Designing a nanobody against a peptidase M24 domain

This site on a peptidase M24 domain-containing protein from Pseudomonadota mixes acidic and basic side chains with hydrophobic ones. A binder has to cover the greasy surface while finding partners for the polar groups it shields from water.

Target: MKGRRGPDMAACAAAAKTLFDRVEAHWRDTRCSGVALYDFAHAEAKALGWQLNLDIKGHRVSDFPHAIYRAGDLGDYLERPNGGLWILEIQIAHPHKPYGAFYEDLLV

Starting nanobody: QVQLVESGGGLVQAGGSLRLSCAASGSVFNITFLGWYRQAPGKQREVVATSKSTGSIYYADSVKGRFTISRDNDKNTVDLQMNNLKPEDTADYYCRAILKRSRHNYYDYWGQGTQVTVSS

This is the structural model for those sequences.
Amino acid sequence: MKGRRGPDMAACAAAAKTLFDRVEAHWRDTRCSGVALYDFAHAEAKALGWQLNLDIKGHRVSDFPHAIYRAGDLGDYLERPNGGLWILEIQIAHPHKPYGAFYEDLLV
Amino acid sequence: QVQLVESGGGLVQAGGSLRLSCAASGSVFNITFLGWYRQAPGKQREVVATSKSTGSIYYADSVKGRFTISRDNDKNTVDLQMNNLKPEDTADYYCRAILKRSRHNYYDYWGQGTQVTVSS
């Protein structure tokens, strides 16, 4: 039965949520750019013993039906990302084993 | 489509209390975020309090300790209990809901607002 994660995979999932919370707090507390935010996420993931996927860098909340302009990834954004407009994405993996976790939510 | 309907606004004396309510109706699915925002005349709209489906709650510094957000996932409502109101809390208050269809497809809805006036 493939429905339950082992302890290592559960720890990875918990770490993804923890990392998300720390990165969101950093954004709120420091008012940094999107680029700096993902630099922080990268360093924090390493400190927790996990490897951040640097290709998963967040995105805008869809502004249907009036989305005229693509803003690019949150992690490439050179200014302070405004709250309520962006999805913060955190994908981590074990540095040596083939498992990971993904967490995303609205940056507020 | 989803409709958000705010209620509970009105005129109240400084130091008083009001409870705002917002009900989401229509094709409601997978609400990931419910929140309260406000806009005073001549100012930009600002976040007041938010509630994510994960249970995470945020308050603006100006309202911490005085306002309490609560949500009822069964009724798709979010309330804002506002205590010890100050003239500075005078504003139009707006409910916001974000629904997640998929990783790249979120829907963002706003209510029409309810006015709160706090008199001296």

All structures and binding outcomes here are computed, and none has been tested experimentally. Numbering runs sequentially along each chain, without an antibody scheme, and residues are the binder's unless marked as the target's. Each variant is compared with the baseline, the best design so far.

Problem: In CDR1, T32 grazes target D105. Is T32H neutral for predicted binding?

Solution: No, it is predicted to be detrimental. No reliable pose emerges, perhaps because the ring is too bulky here.

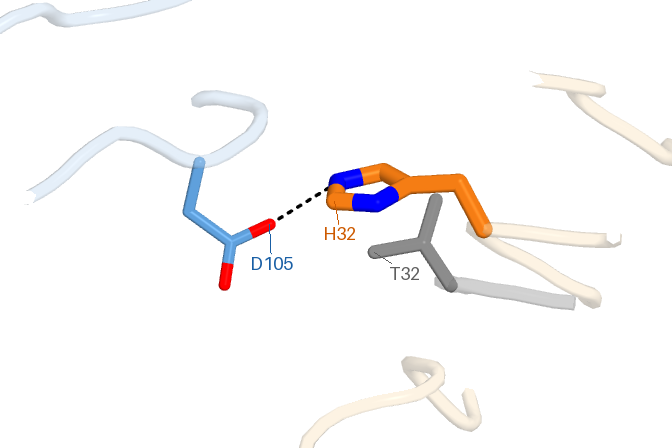
T32H near target D105, with old side chains gray, new ones orange and target residues blue. Here and below, any dashes link polar atoms that lie close in one sampled model; a bond that most other predictions lack is treated as absent in the text.

Problem: K52 in CDR2 pairs with target E24 and contacts target D105 and L106. In CDR3, R103 pairs with target E89 and contacts target H59 and F102, while Y106 contacts target H59, I87 and E104. Could K52L, R103Y and Y106S together weaken the interaction?

Solution: Yes, predicted binding falls sharply, with no dependable pose. Losing two salt bridges may contribute, but the replacements cannot be judged separately.

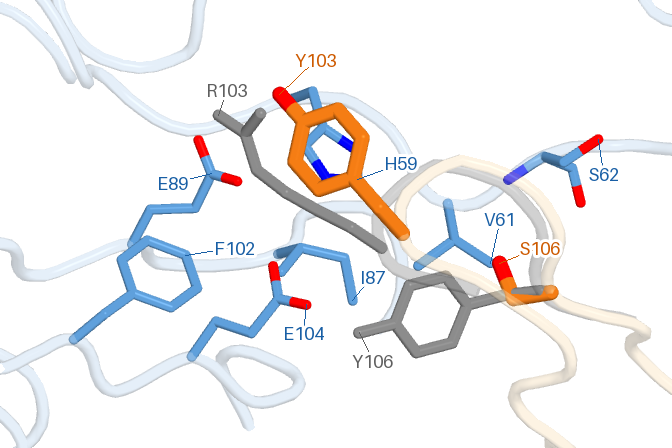
R103Y and Y106S, overlaid on the baseline pose, near target H59, I87 and E89.

Problem: Besides its salt bridge, K52 hydrogen-bonds to the target L106 backbone. Does K52R alone make a better or a worse binder?

Solution: Neither; predicted binding stays comparable, and K52 is kept. Arginine preserves both bonds, adds a salt bridge to target D105 and packs against target F20. Either long cation seems to suffice.

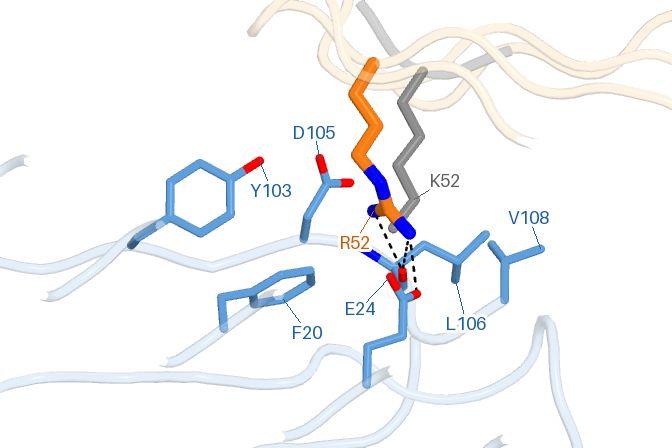
K52R with target F20, E24, D105 and L106.

Problem: R103 forms a salt bridge with target E89 and rests against target F102. Does R103M leave the predicted affinity intact?

Solution: No, it drops steeply, and the pose becomes uncertain. Methionine is long and flexible but uncharged, suggesting that packing cannot replace the ion pair.

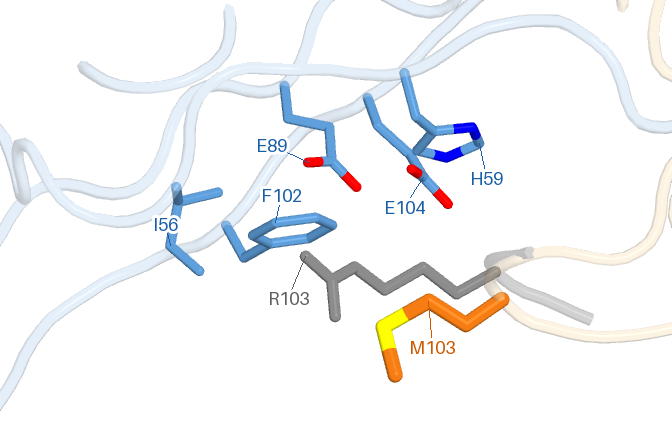
R103M near target H59, E89 and F102.

Problem: R96 in CDR3 hydrogen-bonds to the target G84 backbone, R103 pairs with target E89, and Y106 hydrogen-bonds to target E104. Is predicted binding lower or higher after R96Y, R103K and Y106S?

Solution: Much lower, with no convincing pose. Keeping a positive charge at 103 does not save this combination, though lysine's own effect remains unknown.

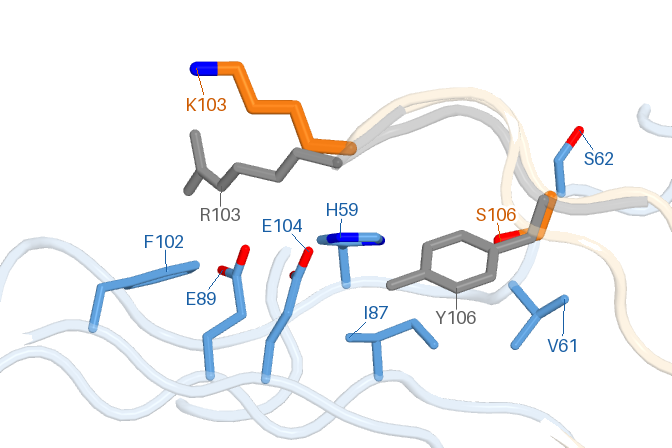
R103K and Y106S, overlaid on the baseline pose, near target I87, E89 and E104.

Problem: R103 lies against target E89 and F102. Is predicted binding preserved, improved or reduced following R103E?

Solution: Greatly reduced, and no pose is trustworthy. Glutamate would probably repel the acid that arginine attracts.

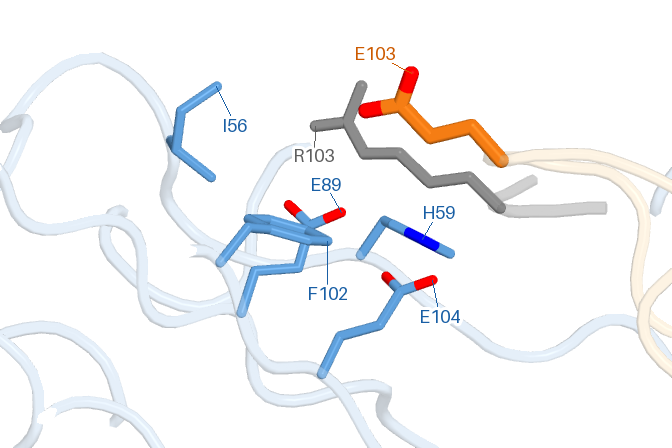
R103E near target E89, F102 and E104.

Problem: Is R103L, at the position contacting target H59, E89 and F102, a neutral change?

Solution: No, it is predicted to be very detrimental, leaving placement uncertain. Like methionine, leucine offers the target's carboxylate no partner.

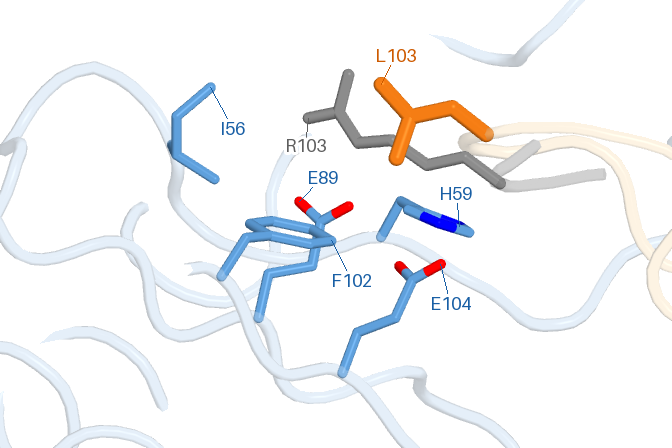
R103L near target I56, E89 and F102.

Problem: R103 touches both target E89 and the ring of target F102. Could R103F weaken the interaction?

Solution: Yes, modelled binding is far weaker and lacks a reliable pose. Any aromatic packing apparently cannot make up for the salt bridge.

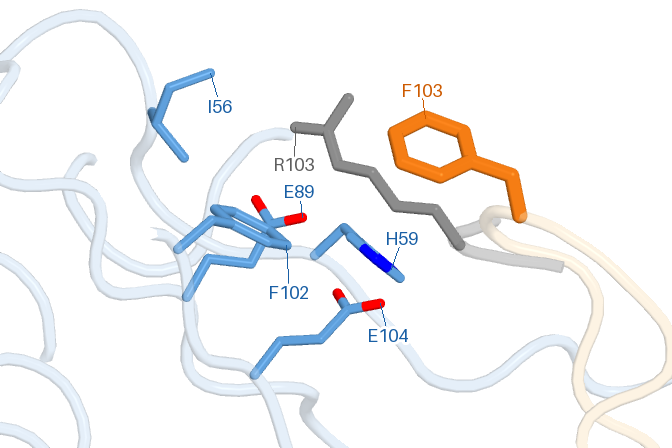
R103F, overlaid on the baseline pose, near target E89 and F102.

Problem: F33 in CDR1 covers target L106 and V108, Y58 in CDR2 leans on target R28, and R96 bonds to target G84. Do F33Q, Y58S and R96G make a better or a worse binder?

Solution: A much worse one, by prediction, with no credible pose. Two rings and a hydrogen-bond donor vanish together, so no single loss can be blamed.

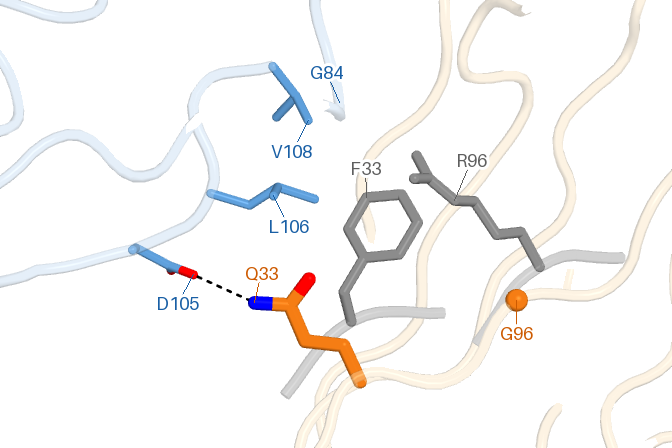
F33Q and R96G near target G84, L106 and V108.

Problem: Y106 packs against target H59 and I87 and hydrogen-bonds to target E104. Does Y106N leave affinity intact?

Solution: Predicted affinity actually increases, and this variant becomes the baseline. Asparagine retains only the packing on target I87, so the contacts do not explain the gain.

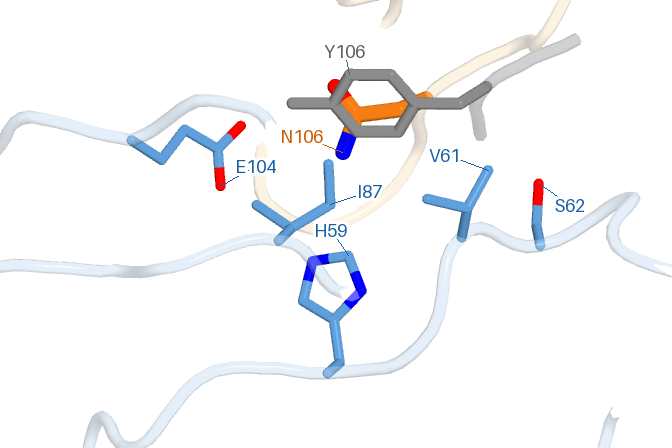
Y106N with target H59, I87 and E104.

Problem: In CDR2, S53 and S56 hydrogen-bond to target Y103 and D21 respectively, and Y58 rests on target R28. Is predicted binding lower or higher after S53R, S56T and Y58R?

Solution: Lower. R53 merely brushes target D105, T56 bonds to target K17 instead, and R58 sits against the like-charged target R28. Repulsion and the lost serine bonds are both plausible causes.

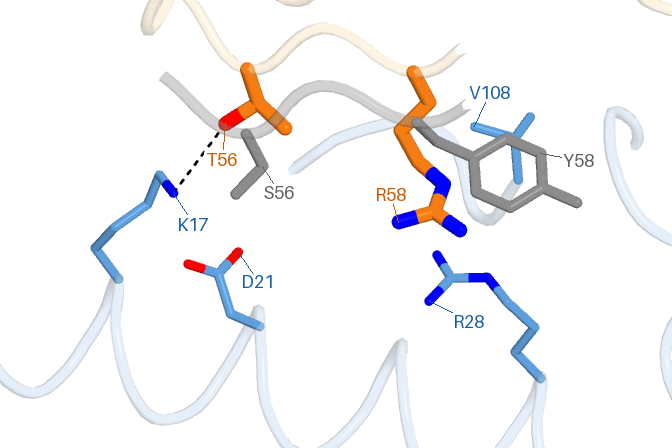
Y58R and S56T with target K17, D21 and R28.

Problem: R96 hydrogen-bonds to the target G84 backbone. Is predicted binding preserved, improved or reduced following R96Y alone?

Solution: Sharply reduced, with no dependable pose. The rigid ring probably cannot reproduce arginine's reach to that backbone.

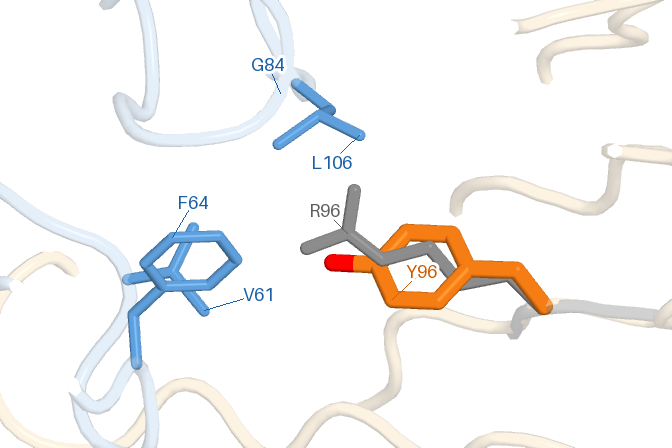
R96Y, overlaid on the baseline pose, near target G84 and L106.

Problem: F33 covers target L106 and V108, S53 bonds to target Y103, and Y58 touches target R28. Are F33D, S53T and Y58R together neutral?

Solution: No, they are predicted to be highly detrimental, and placement is uncertain. An acid on a hydrophobic patch and a cation beside another are both suspects, though neither is isolated.

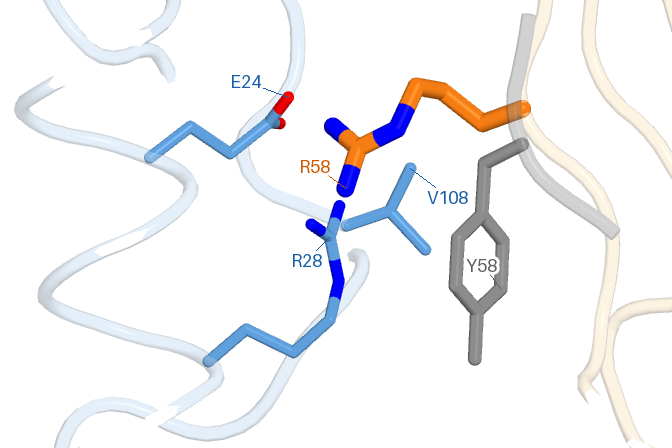
Y58R, overlaid on the baseline pose, near target E24 and R28.

Problem: H104 in CDR3 packs against target H59. Could H104K weaken the interaction?

Solution: Unlikely; it is predicted to strengthen it, and joins Y106N in the baseline. Lysine keeps that packing, gains a backbone hydrogen bond to target S62 and pairs with target D73. Its length and charge probably bring this acid within reach.

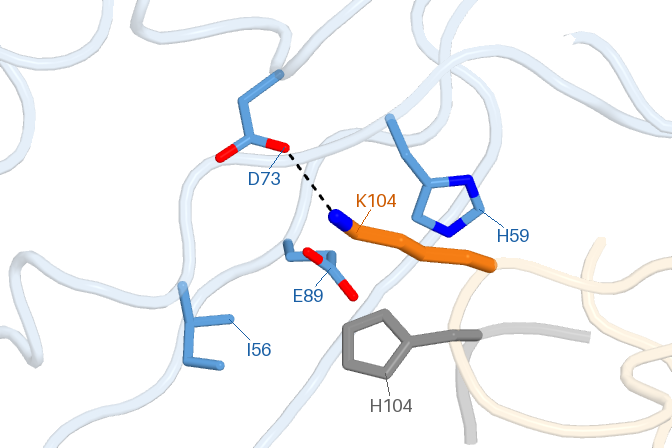
H104K with target H59, D73 and E89.

Problem: N106 now hydrogen-bonds to target S62 and, backbone to backbone, target F64. Does N106L make a better or a worse binder?

Solution: A worse one, as modelled. Leucine trades those bonds for packing on target H59 and I87. Tyrosine also packs there and trails asparagine, so a compact polar residue may suit this loop better.

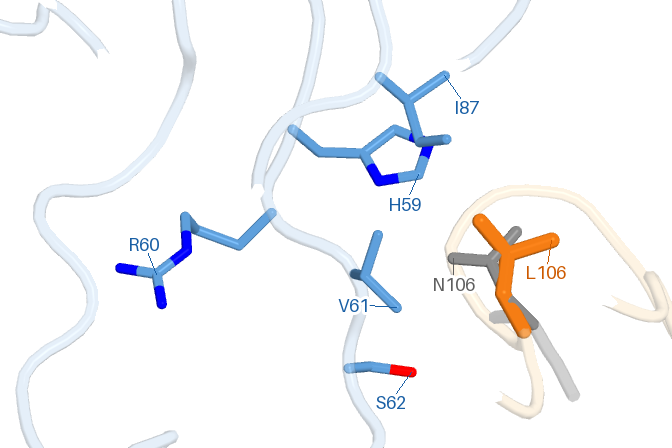
N106L with target H59, S62 and I87.

Problem: S53 bonds to target Y103, Y58 touches target R28, and Y107 in CDR3 packs against target F64. Do S53G, Y58H and Y107K leave affinity intact?

Solution: Predicted affinity rises, and all three are kept. The G53 backbone bonds to target Y103 and D105, H58 still touches target R28, and K107 has no lasting contact. Glycine may let CDR2 settle closer, but the credit cannot be divided.

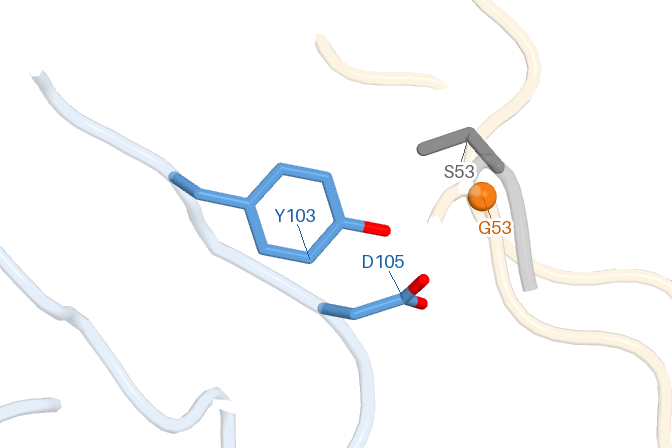
S53G with target Y103 and D105.

The best design carries S53G, Y58H, H104K, Y106N and Y107K. It has a confidently modelled interface and is predicted to bind far better than the start.

Final nanobody: QVQLVESGGGLVQAGGSLRLSCAASGSVFNITFLGWYRQAPGKQREVVATSKGTGSIHYADSVKGRFTISRDNDKNTVDLQMNNLKPEDTADYYCRAILKRSRKNNKDYWGQGTQVTVSS

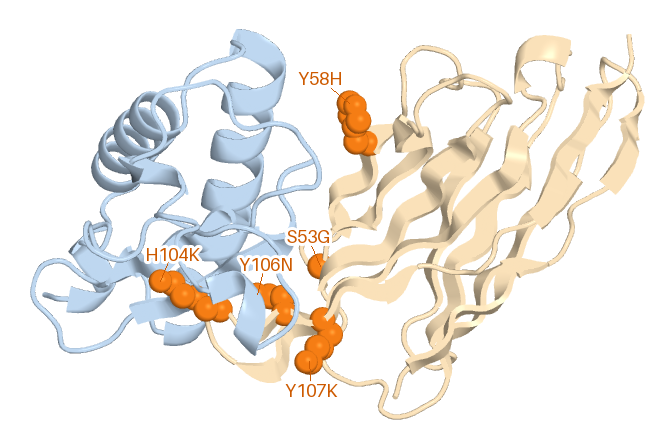
The final complex, with the target pale blue, the binder pale orange and changed side chains as orange spheres.

The predictions favor long cations at the main polar contacts: R103 for target E89, R96 for the target G84 backbone, and lysine or arginine at 52 for target E24. Lysine is also preferred at 104, although in the final model it only packs against target H59. Asparagine is favored at 106, where it ends up contacting target I87 and E104.

F33 and I98 cover the hydrophobic patch around target L106, while G53 and H58 fit the best design, though none of these four is tested by a single replacement. The predictions argue against hydrophobic or acidic residues at 103, tyrosine at 96, histidine at 32, leucine at 106 and, more tentatively, arginine at 58 facing target R28.